Redesigning a minibinder against a sunflower pentatricopeptide repeat protein

A phenylalanine on a loop marks one end of the binding site on this target, a putative pentatricopeptide repeat protein from Helianthus annuus. Beside it lies a helical surface of tyrosines, leucines and isoleucines. The structures and outcomes described here all came from computer prediction, and none was measured.

Target sequence: MKSYGLKPSCVTVNPVIKQYCQSSNLVEAEKWIKMMPEMGVSPDVTTYNILLDGFGRNLQFDKCFQLLEEMETNGLIPNAISYGSLVNHLGKDGRLLEAQVVFTDMTSRGVLPNTRIYNMLINGYCNEGNIQDAYKMVDKMSSDNVVPTLYTYNTLINGLCKKGFNARRETRR

Starting binder sequence: MSKREQIREYLDQARDAVDRLEERMDAGDTSEEALRQDAEDYAELAEALSQAYRLLQEYEAEQ

Modelled complex:
Amino acid sequence: MKSYGLKPSCVTVNPVIKQYCQSSNLVEAEKWIKMMPEMGVSPDVTTYNILLDGFGRNLQFDKCFQLLEEMETNGLIPNAISYGSLVNHLGKDGRLLEAQVVFTDMTSRGVLPNTRIYNMLINGYCNEGNIQDAYKMVDKMSSDNVVPTLYTYNTLINGLCKKGFNARRETRR
Amino acid sequence: MSKREQIREYLDQARDAVDRLEERMDAGDTSEEALRQDAEDYAELAEALSQAYRLLQEYEAEQ
Repeated sequence: MKSYGLKPSCVTVNPVIKQYCQSSNLVEAEKWIKMMPEMGVSPDVTTYNILLDGFGRNLQFDKCFQLLEEMETNGLIPNAISYGSLVNHLGKDGRLLEAQVVFTDMTSRGVLPNTRIYNMLINGYCNEGNIQDAYKMVDKMSSDNVVPTLYTYNTLINGLCKKGFNARRETRR
Repeated sequence: MSKREQIREYLDQARDAVDRLEERMDAGDTSEEALRQDAEDYAELAEALSQAYRLLQEYEAEQ
């Protein structure tokens, strides 16, 4: 009887890589991805998405950009999860110019941004007090036929209130 | 009234529209009348914020 637990595949290897990323052991995560070809396993989009999230969470953004290039070199197409993860971590770290570069790259490659990606950028700009760029992003959102949500509008309201134009109701946390 | 006060009033209008939308959403009201009211409130919300932003641009250009 064959033991399927001994045969490596993305299904068996990706969870191991994810565990190392979650524990911030990025050195071991990199060792595992480099070993995958030797094990007869080709990394897939899920493998790279796990690494993108892991390195992004640990603020190793140069590696994230290298991973995106590596995906394409290996014939893999980054998807909305790939770009969304990177935009999210860049935005949380206050690196909005780089988040905008990633956003532009995803749209230039035909990957459709979703509401979450737009809202992350809009929120980032509003938190910096950059209302002009927040509204440019709202315009882009509309031109892409992505409908603003209540979160989008609340974010804009709070951003304008921070500029000293408080509504009668107190600004929410 | 001043541009600052006009912006504040548009923000109040936007907040009121959000409150009505959230109240109907929390109530789970999916009647035809509720859906029509939602559409009207979203339009009012979008317009109020557009006007607030236009006034902000004018205000900042004058500073």

The 63-residue binder met the target with two helices. Helix 1 ran from the target's F165 past I157 to L150, and helix 2 returned across the target's Y153, Y135 and I131. Throughout, residues numbered above 100 belong to the target and the rest to the binder. Each variant was made from, and compared with, the current lead, initially the starting design.

Variant 1. R4A/R8A shortened two helix 1 arginines. R4 had touched F165 and hydrogen-bonded to the G164 backbone, while R8 lay against N166. The pair was expected to help and was carried forward. A4 still met F165, and A8 only grazed N166, so no new contact explained the gain.

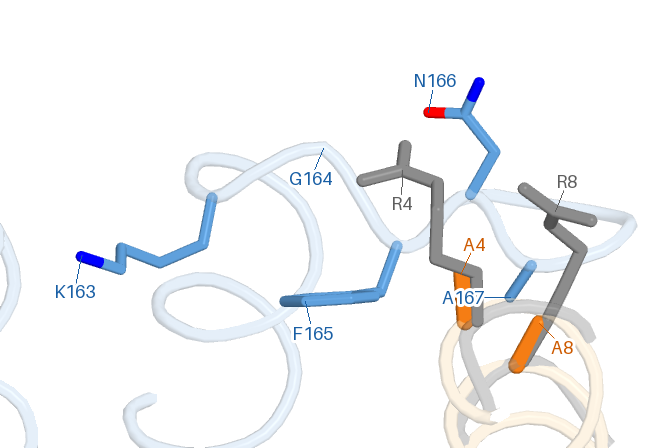
R4A and R8A are shown near target G164, F165 and N166, with old side chains gray, new ones orange and target residues blue. Each close-up shows one of several predicted models, with close polar atoms joined by dashes; the text follows the consensus of the predictions, so the two can differ.

Variant 2. R15I replaced a helix 1 arginine resting on I157 and R169. This change was also expected to help, and it joined the current lead. I15 contacted I157 and R172. A branched hydrocarbon probably suited I157 better, while removing positive charge near the target's arginines.

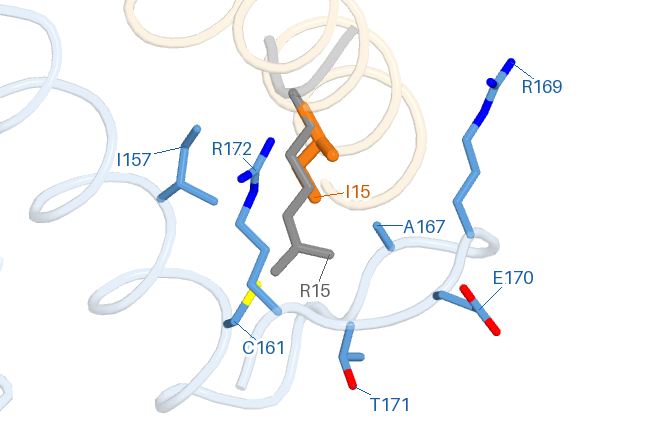
R15I is shown with target I157, R169 and R172.

Variant 3. V18I/E60Y altered a helix 1 valine touching L150 and R172, and a helix 2 glutamate paired with K163. Together they were expected to hurt greatly. The binder could not be placed reliably, leaving crowding at position 18 or bulk at position 60 as guesses.

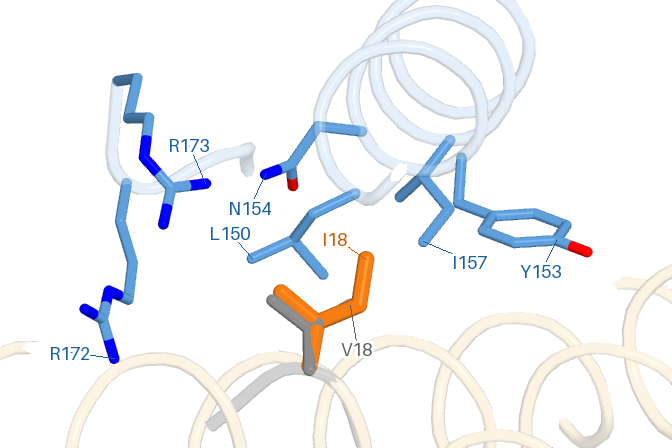
V18I is shown with target L150, N154 and R172.

Variant 4. L49N/E60D shortened that glutamate and replaced a helix 2 leucine lying against Y153, L156 and I157, with its backbone hydrogen-bonded to Y135. The changes were expected to hurt severely, and no dependable binding arrangement emerged. Polar asparagine plausibly suited this oily patch poorly, though E60D may have contributed.

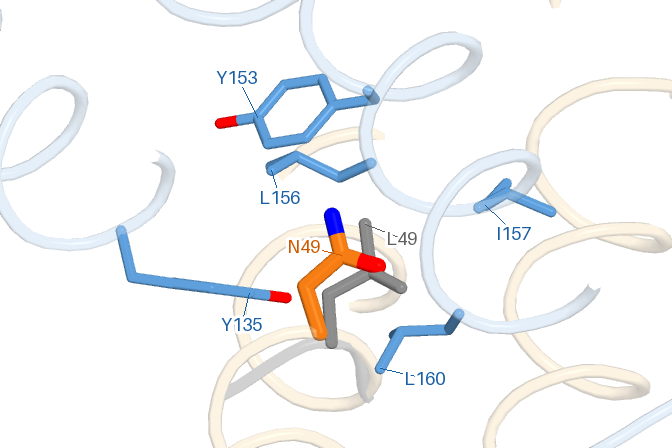
L49N is overlaid on the earlier design's pose beside target Y153, L156 and I157.

Variant 5. L45M changed a helix 2 leucine that leaned on Y153. Though chemically conservative, it was expected to hurt greatly. M45 touched both Y153 and L150, and L11 reached A167, but L49 lost L156 and E22 lost a salt bridge to R172. The longer, unbranched chain may have disturbed how the helices sat.

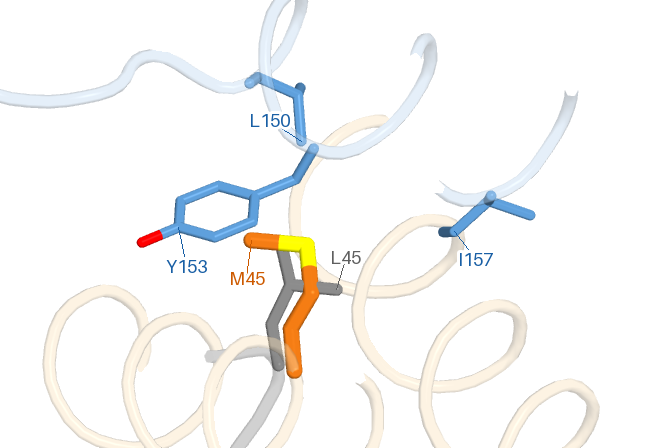
L45M is shown with target L150, Y153 and I157.

Variant 6. In helix 1, A8L/D19T replaced an alanine skimming the F165 loop and an aspartate paired with R172. The combination was expected to hurt. L8 met F165 while A4 lost it, and T19 had no lasting contact. Either the rearranged loop packing or the missing charge could have been responsible.

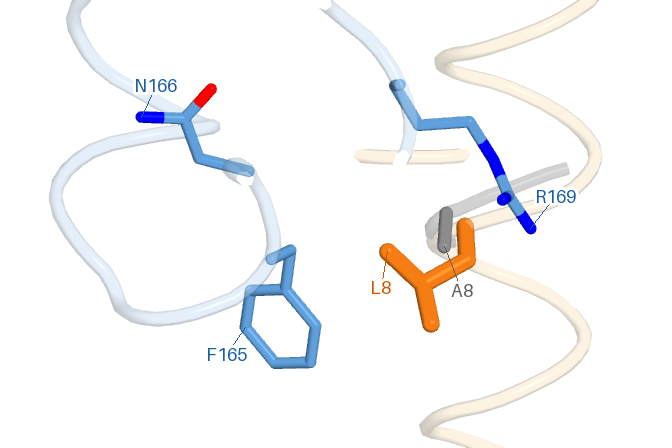
A8L is shown with target F165, N166 and R169.

Variant 7. S50D put a charge at a helix 2 position with no stable target contact. It was expected to make little difference. D50 also stayed clear of the target, which probably explained the tolerance, although a salt bridge appeared between D16 and R168.

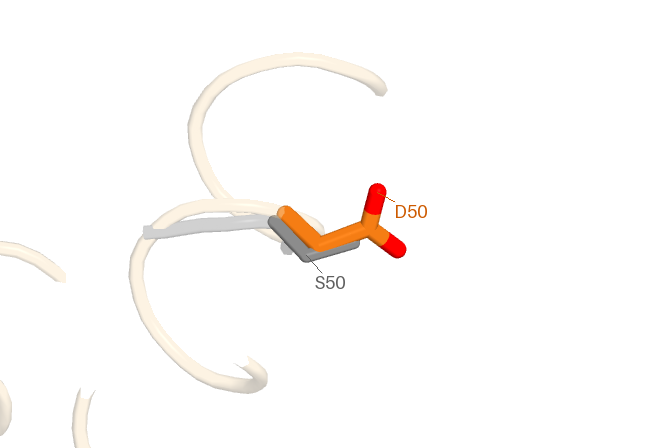
S50D is shown with no target residue close enough to draw.

Variant 8. A4P/M25K changed opposite ends of helix 1, where A4 touched F165 and M25 brushed L150. The pair was expected neither to help nor to hurt. P4 kept F165, K25 had no steady partner, and the E22 bridge to R172 disappeared. Proline was perhaps tolerated because a helix's first turn needs fewer backbone hydrogen bonds.

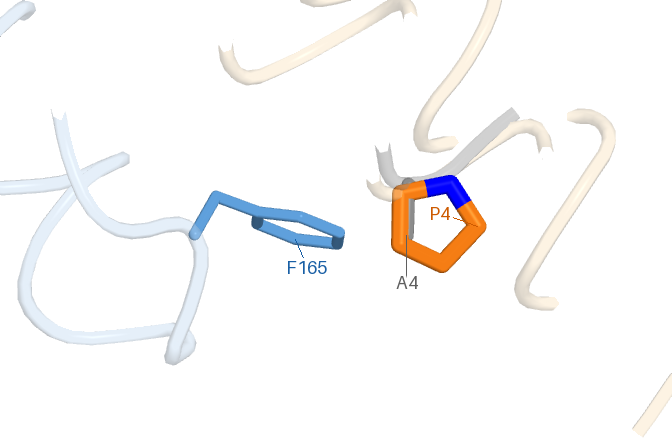
A4P is shown beside target F165.

Variant 9. I7M/L49F/Y53N replaced I7 on F165, L49 in its hydrophobic patch, and helix 2's Y53 against I131, Q132 and Y135. This set was expected to hurt badly. M7 kept F165 and F49 added packing against Y135 and L160, but N53 retained only Y135. E60 gained a hydrogen bond to Q132, while A4, E22 and A46 lost contacts. Crowding at 49 or lost aromatic cover at 53 may have been the cause.

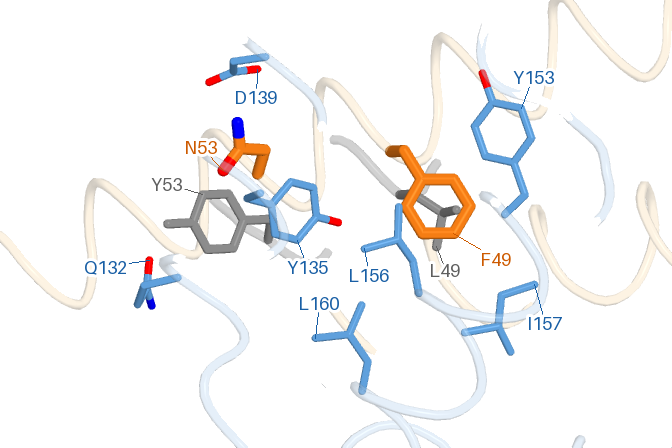
L49F and Y53N are shown with target Q132, Y135, Y153 and L160.

Variant 10. Q57M replaced a helix 2 glutamine that had no regular target partner. No appreciable effect was expected. M57 reached Q132, but contact with a polar residue at the rim probably offered little.

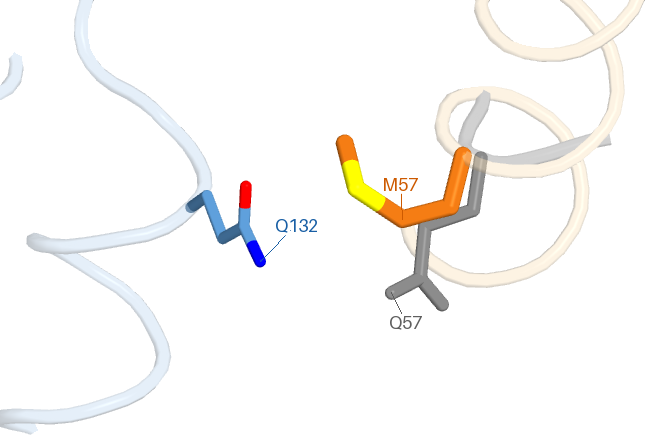
Q57M is shown beside target Q132.

Variant 11. E9G removed a helix 1 side chain with no sustained target contact. The expected effect was neutral. G9 likewise made none, and the helix apparently tolerated the extra flexibility.

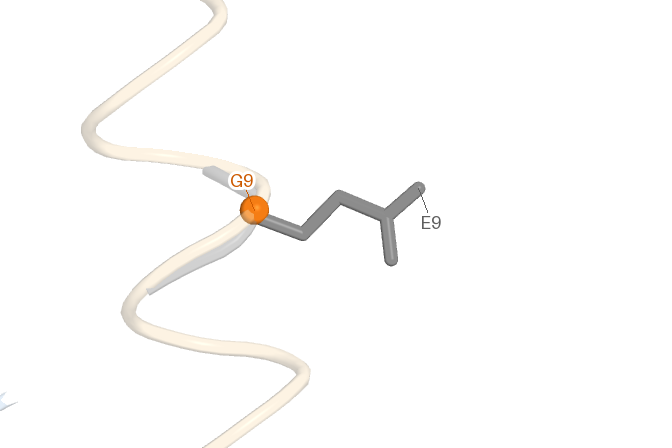
E9G is shown with no target residue near enough to include.

Variant 12. V18M/L45F/L49N changed V18 against L150 and R172, L45 against Y153, and L49 against Y153, L156 and I157. It was expected to hurt greatly, and the binder found no convincing placement. L49N and a change at 45 had each appeared in earlier setbacks, making both suspects without clearing V18M.

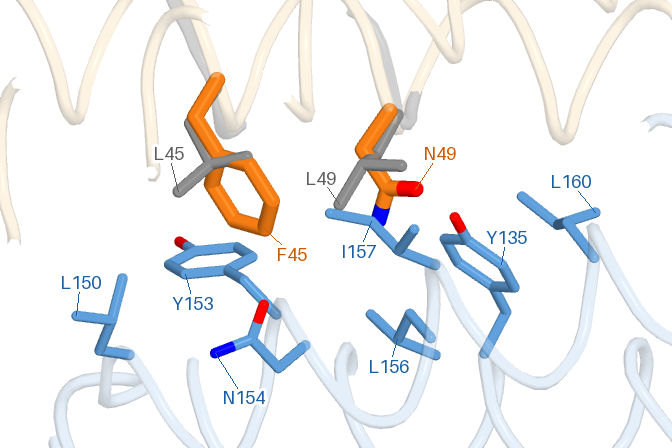
L49N and L45F are overlaid on the earlier design's pose near target L150, Y153 and I157.

Variant 13. Y42W/L45R altered helix 2 neighbors that shared Y153, with Y42 also touching L150. These changes were expected to hurt severely. The modelled complex was too uncertain to reveal why, although a larger ring or a charge could have disrupted the hydrophobic packing.

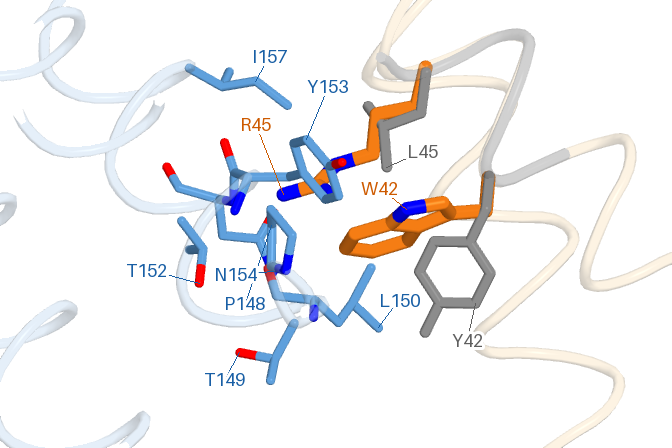
Y42W and L45R are overlaid on the earlier design's pose near target L150 and Y153.

Variant 14. D12N/M25I/L56Y involved both helices. D12 had touched A167 and R168, hydrogen-bonding to the latter's backbone; M25 grazed L150; and L56 met I131, K163 and F165. The set was expected to help and became the current lead. N12 kept only A167, I25 remained marginal, and Y56 added L160 to the leucine's contacts. L11 traded F165 for A167, E22 paired with R173, and E60 lost its bridge to K163. The tyrosine may have filled the space beside F165 better, but no variant isolated it.

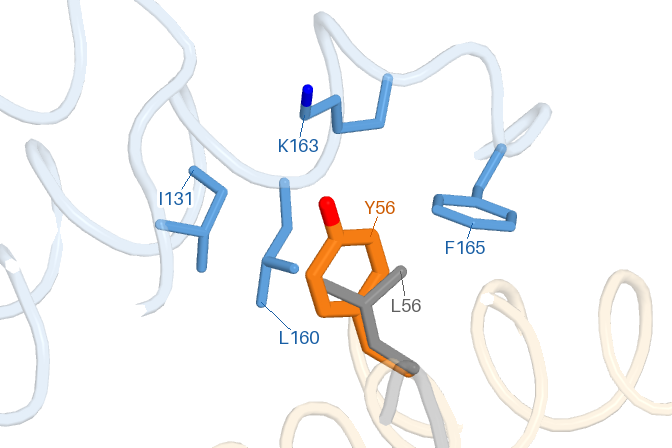
L56Y is shown with target I131, L160, K163 and F165.

Variant 15. V18I/L45R revisited the valine on L150 and the leucine on Y153. The pair was expected to hurt greatly. I18 added N154 and R45 still touched Y153, but Y42 lost that tyrosine. Extra bulk or charge may have unsettled this cluster.

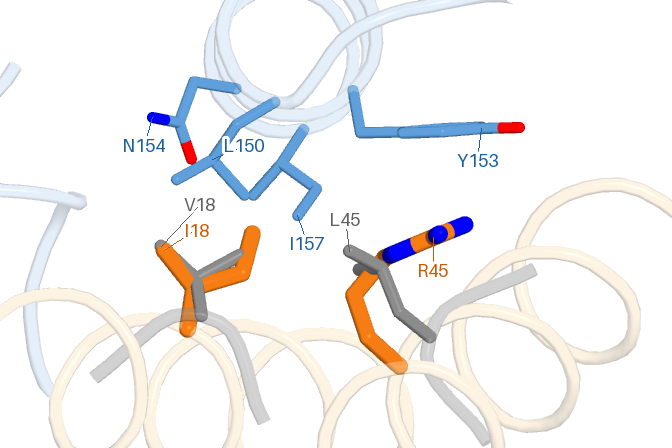
V18I and L45R are shown with target L150, Y153 and N154.

Variant 16. A14S/D19N changed a helix 1 alanine on I157 and the aspartate paired with R172. Predicted binding stayed about level. S14 kept I157, N19 hydrogen-bonded to the R172 backbone, and D26 paired with R173. Serine was probably small enough to fit, and the new polar contacts may have offset the lost one.

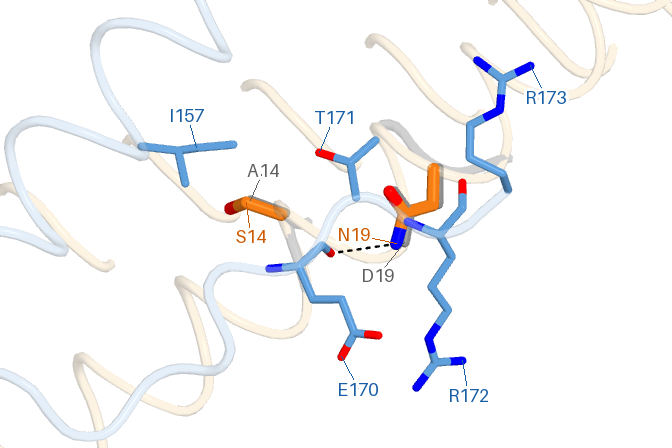
A14S and D19N are shown with target I157, R172 and R173.

Variant 17. A14G removed the methyl group that met I157. It was expected to leave binding much as it was. G14 scarcely reached I157, and D19 lost its bridge to R172, suggesting that neither contact was essential.

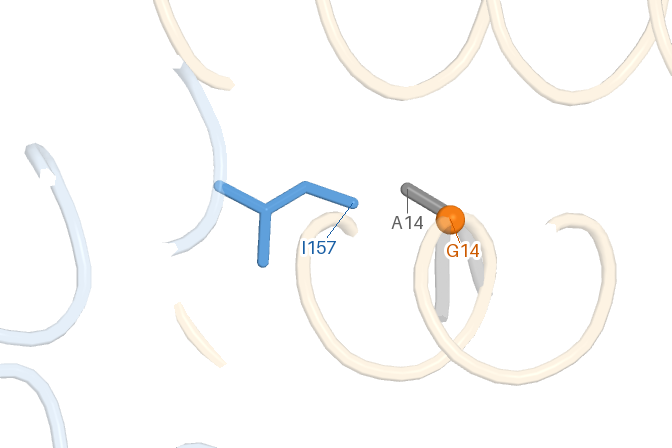
A14G is shown beside target I157.

Variant 18. I7M/A14F/I25M changed helix 1 where I7 met F165, A14 met I157 and I25 brushed L150. Together the changes were expected to hurt badly, and no trustworthy complex resulted. Since small residues had been tolerated at 14, crowding by phenylalanine was a plausible cause, though I7M also remained suspect.

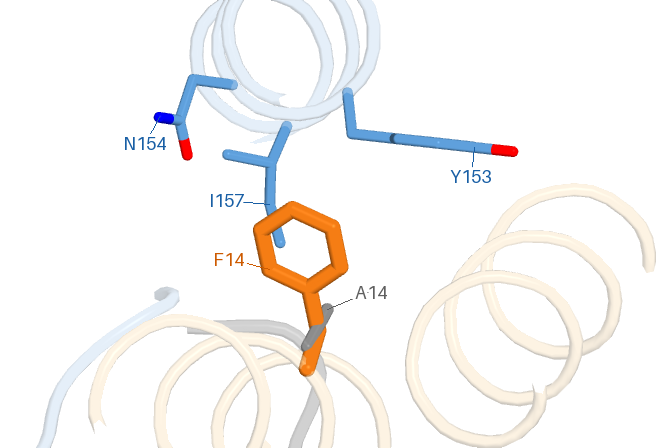
A14F is shown with target Y153, N154 and I157.

Variant 19. L11K/D19F/L45F replaced helix 1's L11 against L160 and A167, D19 paired with R172, and L45 on Y153. This combination was expected to hurt severely. With the binder's position unresolved, a buried charge at 11 and excess bulk at 45 were only possible explanations.

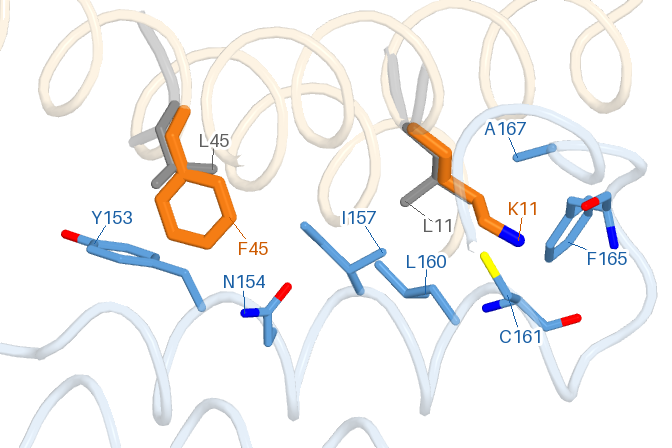
L11K and L45F are overlaid on the earlier design's pose near target Y153, L160 and A167.

The best design was variant 14, which carried R4A/R8A/D12N/R15I/M25I/L56Y and was predicted to be far better than the start, with a confidently modelled interface.

Final binder sequence: MSKAEQIAEYLNQAIDAVDRLEERIDAGDTSEEALRQDAEDYAELAEALSQAYRLYQEYEAEQ

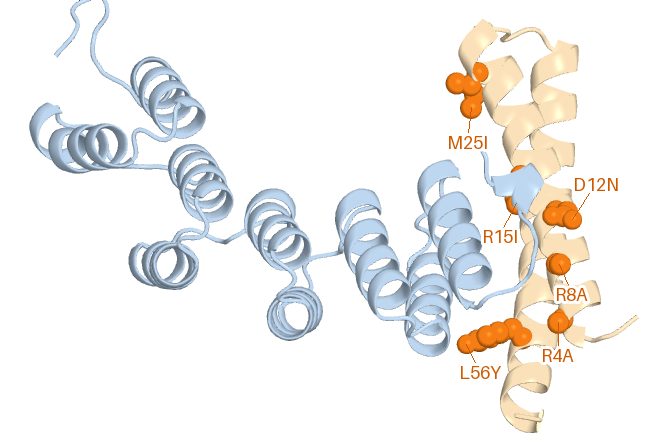
The final complex is shown with the target pale blue, the binder pale orange and side chains that differ from the start as orange spheres.

The predictions favored a closely fitted, mostly hydrophobic binder face. V18 and L21 covered the target's L150, while Y42, L45, A46 and L49 surrounded its Y153. The target's I157 was best served by L49, a small residue at 14 and isoleucine rather than arginine at 15. Y53 covered the target's I131 and Y135, and A4, I7, L11, Y56 and Y59 gathered around its L160 and F165. Alanines at 4 and 8 were jointly preferred to arginines. At the rim, acidic D19 and E22 paired with target arginines, although individual salt bridges appeared dispensable.

The predictions most clearly favored keeping leucine at 45, where even methionine alone was costly. Combined changes also argued, less directly, against enlarging 14 or 18 with bulkier hydrophobic groups, replacing L49, or putting charged or small polar residues into the hydrophobic face. Changes at the outlying positions 9, 50 and 57 offered little, and an added contact alone did not make a better predicted binder.